Nanobody replacements against a YchF/TatD family DNA exonuclease

The target was a YchF/TatD family DNA exonuclease, or possibly one domain of it. The site consisted mostly of loops, with some helical residues, and mixed aromatic side chains with charges of both signs.

Target sequence: MIDVHCHLEQEDYDKDRDEVIEKCKKELKAVITSCAHPKDFELTMRMVENHKNFVFASCGIHPEYIKEISEKAKDNFLELITENKEKIAAIGETGLDYWYTKEVEWREKQKQLFIQLIEVAKELNKPLIIHCRDAFEDTIKILEHEDAKQVMLHMWGGHKFLKRVLENEYYISMNTIILRSKSYRKVVRDCPLDRLMLETDAPWLAPKKLIERVETRNDPTSIKVVAEKMADIKKISFEEIWNKCGENAVNFFKLPI

Starting nanobody (VHH) sequence: QVQLQESGGGLVQPGGSLRLSCAASGFTVKRYDMSWVRQAPGEGREWVSVISGRSGNTYYVDSVKGRFTIARDNVKNTLYLLMDSLKSDDTAVYYCAKRYPGVPGEELVYWGQGTQVTVSS

Folding the sequences together gives this model.
């Protein structure tokens, strides 16, 4: 029902972005698109304005961009987020990515940026959308140390940390990775339904077509494939997954629908 | 089906150059984390270079920084490794690898067959 994490800002949609959104309106109640870099902020705000009560925005700085964002650009962007808080549903994508960032100095800069975005989220009373790659322990430690409350862990594969995630009352969102990965299926299996939400991470992670030479571009309408697989994993009806994950998203993000 | 076919390896003298190619089918290289991974005889696999499917950002292991360049050609759906100032320590089988963006670890890595690079000592 609701795609809680996608990237409609990506150039993959430059030719047909509005058509894709109109297609999504036929099947979904809302989408949350994530502005992951300051360069996309204007486009994100335009999508929200042009598609009121359907496109919602998350705004943050993805940790992959740590080496290219100056302190001034960061400060200016945090000001823009604050000035536009009424148009923004969440803070994120933010967090840690230790796969692309191996240097201790730059990992520390990722942590500093992550903490700053957590502080903005707390100040504005907005939920967080968290990126984590190869950094499960540090991500949870920072969230705990900063006393973050409204946390959704996007595409969380850290099954060994699930007990801590649940003790902190965090949410987890899942996409089509559960079609391909046993470790992510284990997270879905063991995570309570009232802590789960559905996402696509579009344009990436399209459901695979076995016959075609090239995998298709993903879009938020693939979320029903995620719900079907989650229903199979949890041994619950598609309707129950669909309705409960949608309720979780509306309540967590405080969506006015 | 996903297929990765490396080419461009060979024998080269120290200080020489090579361009490795990885022809991809069954997916669009731009949308995935694409990597070059090398393995010398009796050694583990070393992730030499990566280009992000999300950002296009690149990573290089320290031993090759400034000498190697990862690139992709989205029209030909091909990944490249431009190798300059080759050293005997660069001797290895070089693999092209596809990884889903944002997936941690090596769980969903698809490998090519590899191409041999030999730098004469």
């Amino acid at each position: 029902m609701i795609d809680v994490h996608c990237h409609l800002e990506q150039e993959d949609y430059d030719k047909d972005r509005d058509e894709v959104i109109e297609k999504c309106k036929k099947e979904l109640k809302a989408v949350i698109t994530s502005c992951a870099h300051p360069k996309d902020f204007e486009l994100t705000m335009r999508m929200v304005e042009n598609h009121k009560n359907f496109v919602f925005a998350s705004c943050g700085i993805h940790p992959e961009y740590i080496k290219e964002i100056s302190e001034k650009a960061k400060d200016n962007f945090l000001e823009l987020i604050t000035e536009n808080k009424e148009k923004i549903a969440a803070i994120g994508e933010t967090g840690l990515d230790y796969w692309y960032t191996k240097e201790v100095e730059w990992r520390e800069k990722q942590k500093q940026l992550f903490i700053q975005l957590i502080e903005v989220a707390k100040e504005l009373n907005k939920p967080l959308i968290i990126h984590c790659r190869d950094a499960f322990e540090d991500t949870i430690k920072i969230l705990e140390h900063e006393d973050a409350k409204q946390v959704m862990l996007h595409m969380w594969g850290g099954h060994k940390f699930l007990k801590r995630v649940l003790e902190n009352e965090y949410y987890i969102s899942m996409n089509t990775i559960i079609l391909r990965s046993k470790s992510y299926r284990k997270v879905v299996r063991d995570c309570p339904l009232d802590r789960l939400m559905l996402e696509t991470d579009a344009p990436w992670l399209a459901p695979k077509k076995l016959i075609e030479r090239v995998e298709t571009r993903n879009d938020p309408t693939s979320i029903k494939v995620v719900a079907e697989k989650m229903a199979d994993i949890k041994k619950i009806s598609f309707e129950e997954i669909w309705n409960k994950c949608g309720e979780n998203a509306v309540n967590f993000f405080k969506l006015p629908i | 089906q996903v297929q990765l076919q490396e080419s461009g390896g060979g024998l080269v003298q120290p200080g020489g150059s090579l361009r490795l190619s990885c022809a991809a089918s069954g997916f669009t290289v731009k949308r995935y984390d694409m990597s070059w991974v090398r393995q010398a005889p009796g050694e583990g696999r070393e992730w030499v270079s990566v280009i992000s499917g999300r950002s296009g950002n690149t990573y290089y292991v320290d031993s090759v920084k400034g000498r190697f360049t990862i690139a992709r050609d989205n029209v030909k759906n091909t990944l490249y490794l431009l190798m300059d100032s080759l050293k005997s320590d660069d001797t290895a089988v070089y693999y092209c690898a596809k990884r889903y963006p944002g997936v941690p670890g090596e769980e969903l890595v698809y490998w090519g067959q590899g191409t041999q690079v030999t730098v004469s000592s």

All structures and binding outcomes here were computed predictions, not measurements. Numbering is sequential along each chain and follows no antibody scheme.

In the starting model, CDR1 of the binder formed salt bridges with target E11, D12 and R133, and CDR2 gathered around target E64, Y100 and W204. CDR3 lay against target W99, W204 and the stretch from I177 to Y184. Each trial made one replacement in the template, meaning the best design up to that point.

1. G102W was compared with the template, and its predicted binding was far worse. G102, in CDR3, had only grazed target R133, M155 and Y184. The tryptophan lay against target H131, M155, W204 and L205, with a backbone hydrogen bond to Y184. However, binder G53 and P101 lost their contacts with target W204, and binder R54 lost its salt bridge to target D201. The large, rigid ring probably made room for itself at their expense.

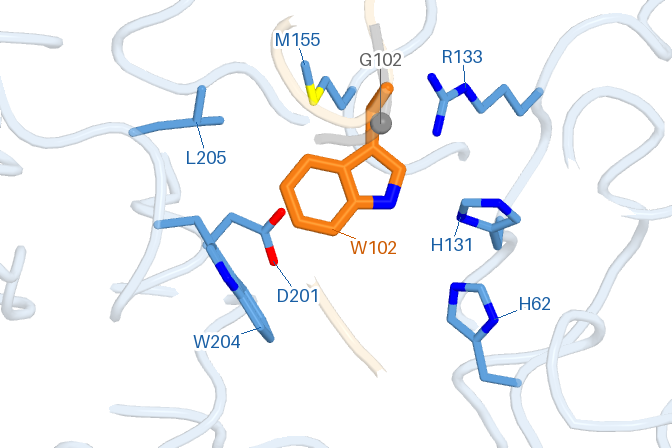
G102W, with the old residue in gray, the new one in orange and target residues, including H131, M155, W204 and L205, in blue. Here and below, any dashes link polar atoms that lie close in one sampled model; the discussion ignores those that don't recur across predictions.

2. With S52N, interaction with the target was predicted to be disfavoured. This CDR2 serine had hydrogen-bonded to target E64 and Y100. Asparagine kept the E64 bond and still rested on the tyrosine, but no longer bonded to it. Nearby, binder G53 and S55 lost their bonds to target W204 and E64 respectively, suggesting that the longer side chain unsettled a closely fitted loop.

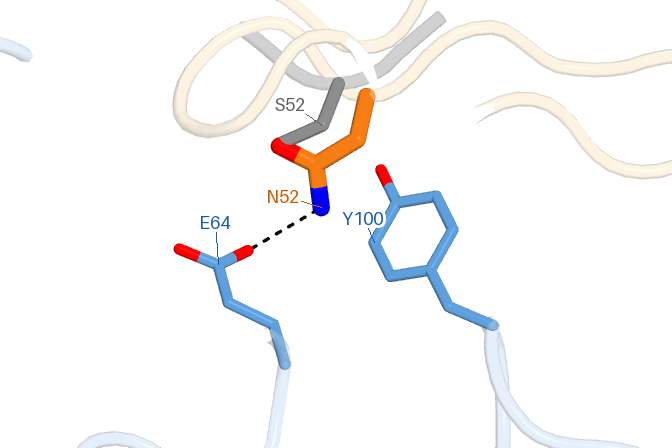
S52N, with target E64 and Y100.

3. E106D improved predicted binding and was carried into the template. Neither glutamate nor the shorter aspartate held a steady target contact from this CDR3 position, and binder W47 lost its packing against target W99. The contacts did not explain the gain.

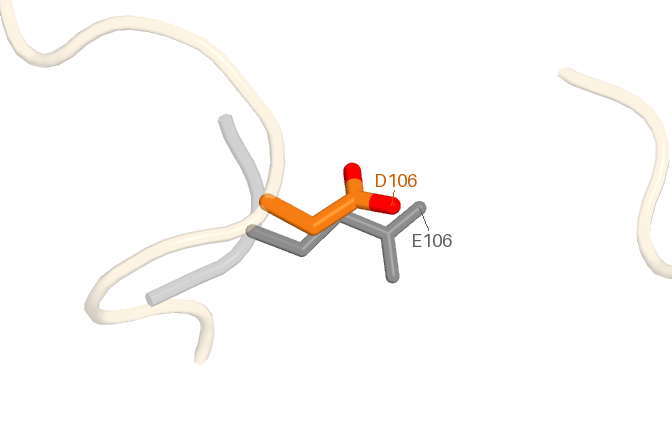
E106D, with no target residue near enough to be drawn.

4. D33I underperformed the template by a wide margin in the prediction. The CDR1 aspartate had formed a salt bridge with target R133 and a hydrogen bond with target Y100, while lying against that ring and target W99. Isoleucine could supply neither polar interaction, a likely reason for the loss, although the variant could not be placed on the target with confidence.

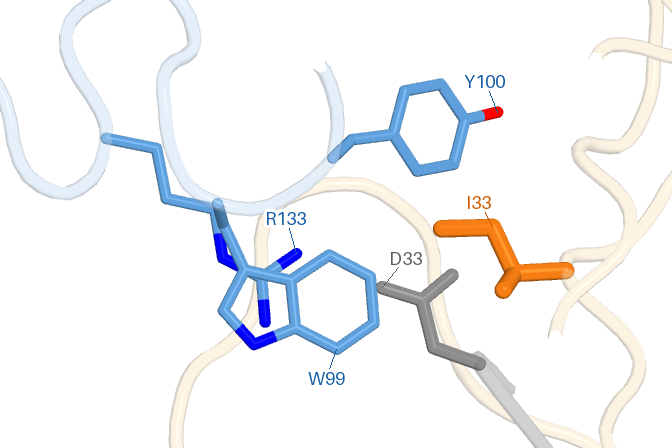
D33I, with target W99, Y100 and R133.

5. G105P was judged far worse than the template in modelled binding. The CDR3 glycine had made a backbone hydrogen bond to target D134, which gave way to proline packing against target W99. Proline lacks an amide hydrogen and restricts the backbone, and either feature could have cost that bond.

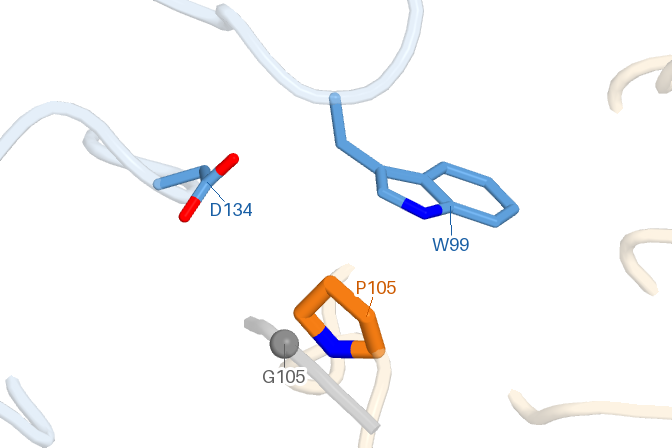
G105P, with target W99 and D134.

6. Under Y100I, the computed interaction was less favourable. Binder Y100, in CDR3, had hydrogen-bonded to target R180 and E215 and rested against R180 and L205. Isoleucine retained only the packing with R180. Binder R54 gained a bond to target H62, but binder S52 and G53 lost theirs to target Y100 and W204. Both the reach and the hydroxyl of tyrosine may have mattered.

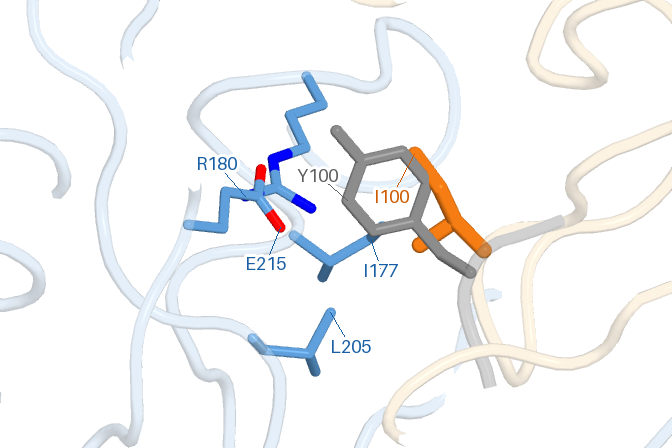
Binder Y100I, with target I177, R180, L205 and E215.

7. V103F weakened predicted binding. The CDR3 valine had touched target I177 and made a backbone hydrogen bond to target R133. Phenylalanine kept I177 and also reached target S181 and Y184, but the backbone bond disappeared, as did the salt bridge from binder K98 to target E215. The added bulk may have displaced the loop.

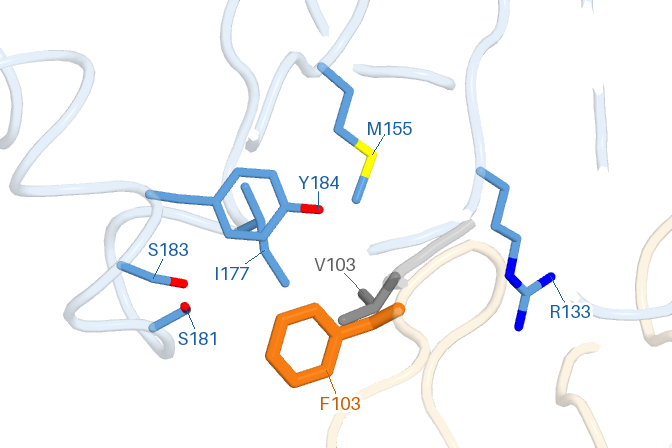
V103F, with target R133, I177, S181 and Y184.

8. G102Q roughly matched the template in predicted binding and was not adopted. Where glycine had made little contact, glutamine reached target H131 and M155 and hydrogen-bonded to H154. Binder R54 also gained a bond to target H62. This space apparently accepted a flexible polar chain more readily than tryptophan, though the cost of burying and ordering it may have cancelled the new contacts.

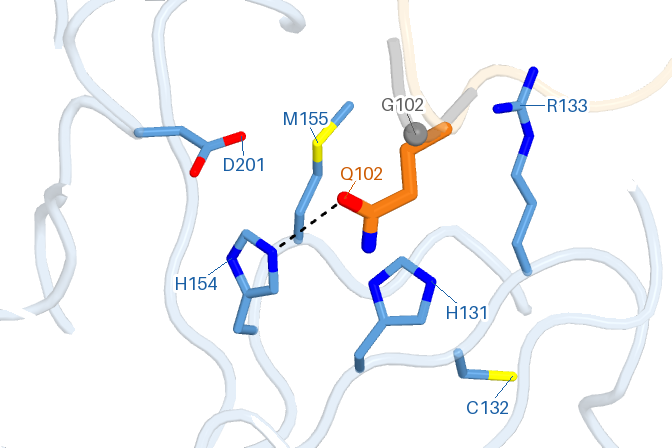
G102Q, with target H131, H154 and M155.

9. Y59K was assessed against the template, and its modelled binding was worse. The CDR2 tyrosine had rested against target Y100. Lysine lay against target W99 instead and brought its positive charge close to target K102. The binder shifted, rearranging its R31 contacts and losing the bond from its Y32 to target E215. Repulsion and lost aromatic packing were both plausible causes.

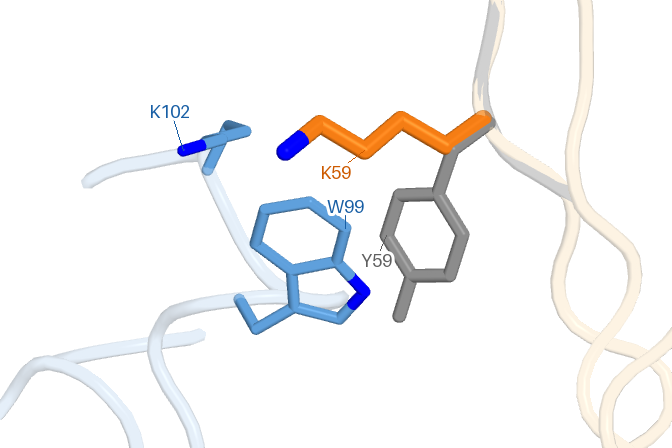
Y59K, with the old binder laid onto the new pose beside target W99 and K102.

10. With V103T, the interaction was predicted to be essentially unaffected, and the template kept valine. Threonine preserved the packing against target I177 but not the backbone bond to target R133. Losing that bond was therefore unlikely to explain the phenylalanine result by itself, and a compact, branched shape seemed more important.

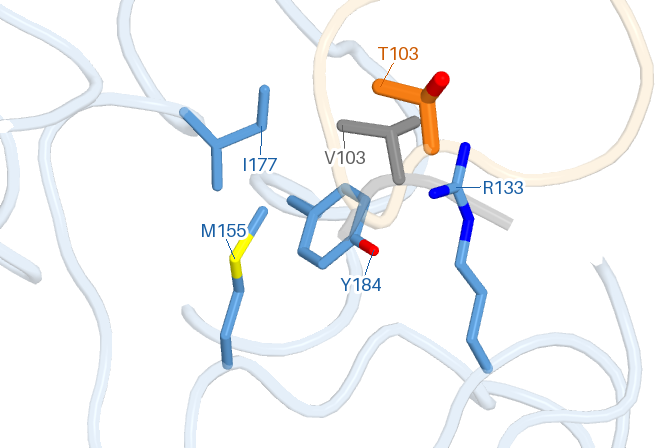
V103T, with target R133, M155, I177 and Y184.

11. R54S reduced expected binding. In this template, the CDR2 arginine's only steady contact was packing against target W204. Serine kept it and added a hydrogen bond to target E64, while binder K98 lost its salt bridge to target E215. The local contacts did not explain the decline. Arginine had paired with target E64 and D201 in the starting model, so its charge may still have helped.

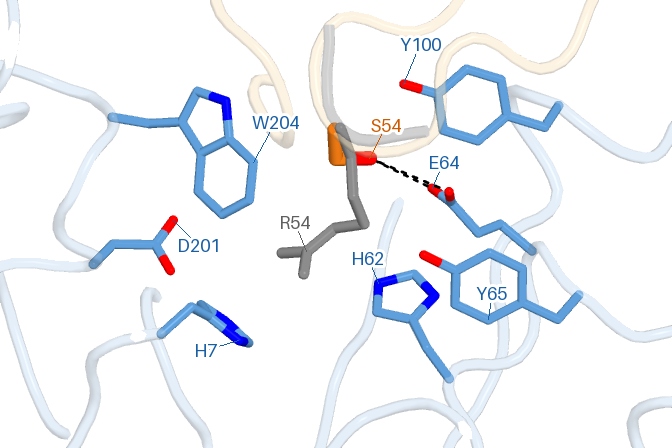
R54S, with target H7, H62, E64, D201 and W204.

12. V29F fell far short of the template in predicted binding. The CDR1 valine had no lasting contact with the target, and the variant yielded no reliable pose, so contacts offered no explanation. The larger ring may have disturbed the internal packing that supported CDR1.

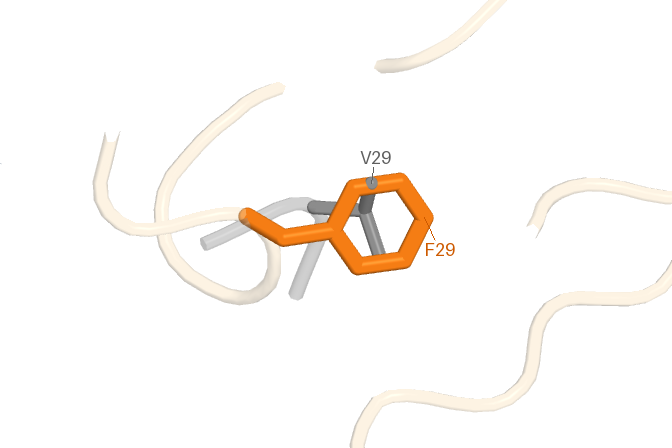
V29F laid onto the earlier design's pose, with no target residue near enough to be drawn.

13. R99Y was judged better than the template in computed binding and was carried forward with E106D. Both side chains at this CDR3 position lay against target W99, so the contacts alone did not account for the gain. Tyrosine may have suited the indole ring better. It also removed a positive charge that had sat near target R133 in the starting model.

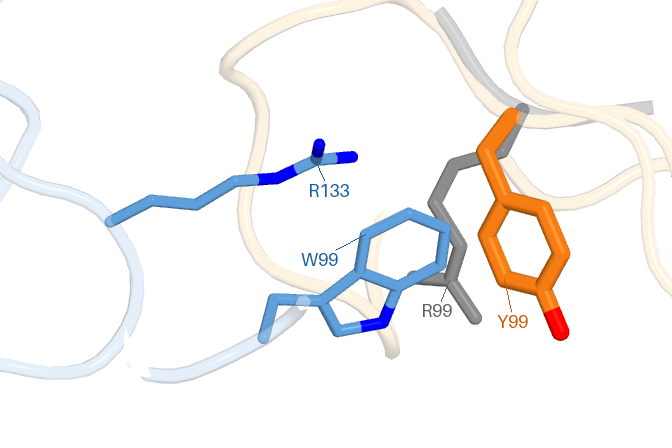
Binder R99Y, with target W99 and R133.

14. Under G53A, the modelled interaction was favoured, and the replacement joined the template. The CDR2 glycine's backbone hydrogen bond to target W204 was lost, and alanine only brushed target Y100 and W204. Elsewhere, binder K30 gained a salt bridge to target D12 and binder G105 a backbone bond to target W99, while binder Y32 lost its packing with target E215. The benefit may have been indirect, through a stiffer or slightly reseated loop.

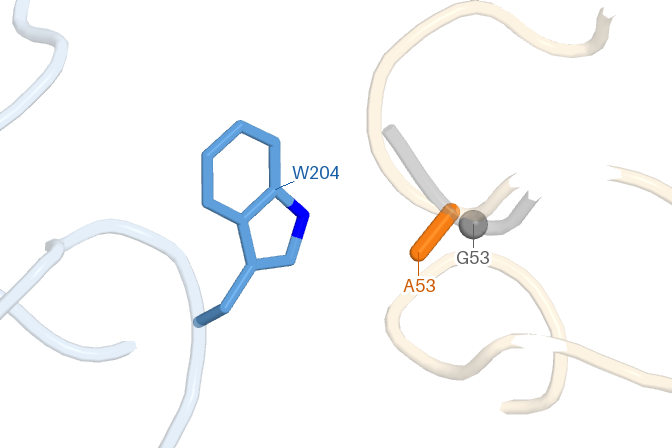
G53A, with target W204.

15. E107F weakened predicted binding. The CDR3 glutamate had hydrogen-bonded to target S181 and S183, whereas phenylalanine packed against target S181 and Y184. The serine hydroxyls appeared better served by a hydrogen-bond acceptor than by a nonpolar ring.

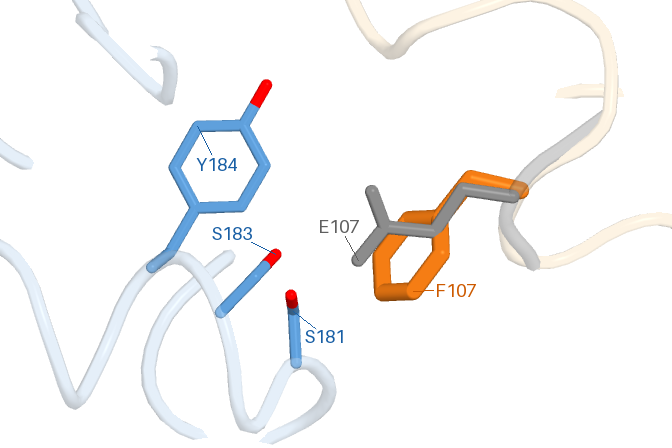
E107F, with target S181, S183 and Y184.

The best design overall was G53A/R99Y/E106D. Its predicted binding was far better than that of the starting nanobody, and its interface was modelled with confidence.

Final sequence: QVQLQESGGGLVQPGGSLRLSCAASGFTVKRYDMSWVRQAPGEGREWVSVISARSGNTYYVDSVKGRFTIARDNVKNTLYLLMDSLKSDDTAVYYCAKYYPGVPGDELVYWGQGTQVTVSS

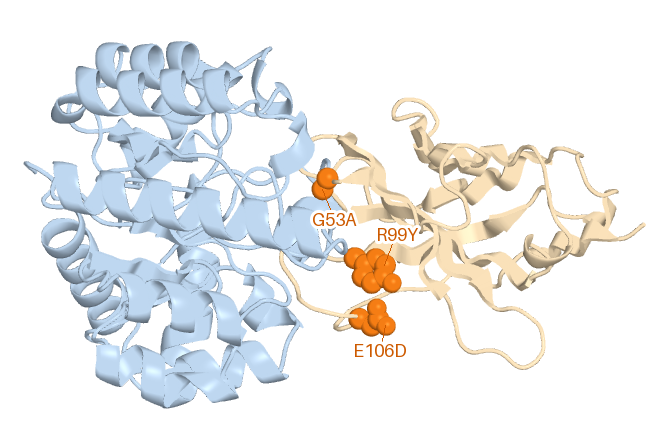
The final complex, with the target in pale blue, the binder in pale orange and the G53A/R99Y/E106D side chains as orange spheres.

For this target, the predictions favoured keeping the binder's polar anchors: an acidic D33 facing target R133 and Y100, a small hydroxyl at S52 between target E64 and Y100, and an acceptor at E107 for target S181 and S183. They preferred tyrosines at binder positions 59, 99 and 100, against target Y100, W99 and R180 respectively, and arginine over serine at binder 54, near target E64 and W204. Compact residues suited several other binder positions: alanine at 53, valine or threonine at 103 against target I177, and glycine at 105, with its backbone available to target D134. Aspartate was preferred at binder 106 for no evident contact reason.

The predictions disfavoured large aromatic rings at binder positions 29, 102, 103 and 107, proline at 105, and a positive charge at 59 beside target K102. Added packing did not pay when established polar contacts were lost, and the predicted gains came from replacements that added little direct contact of their own.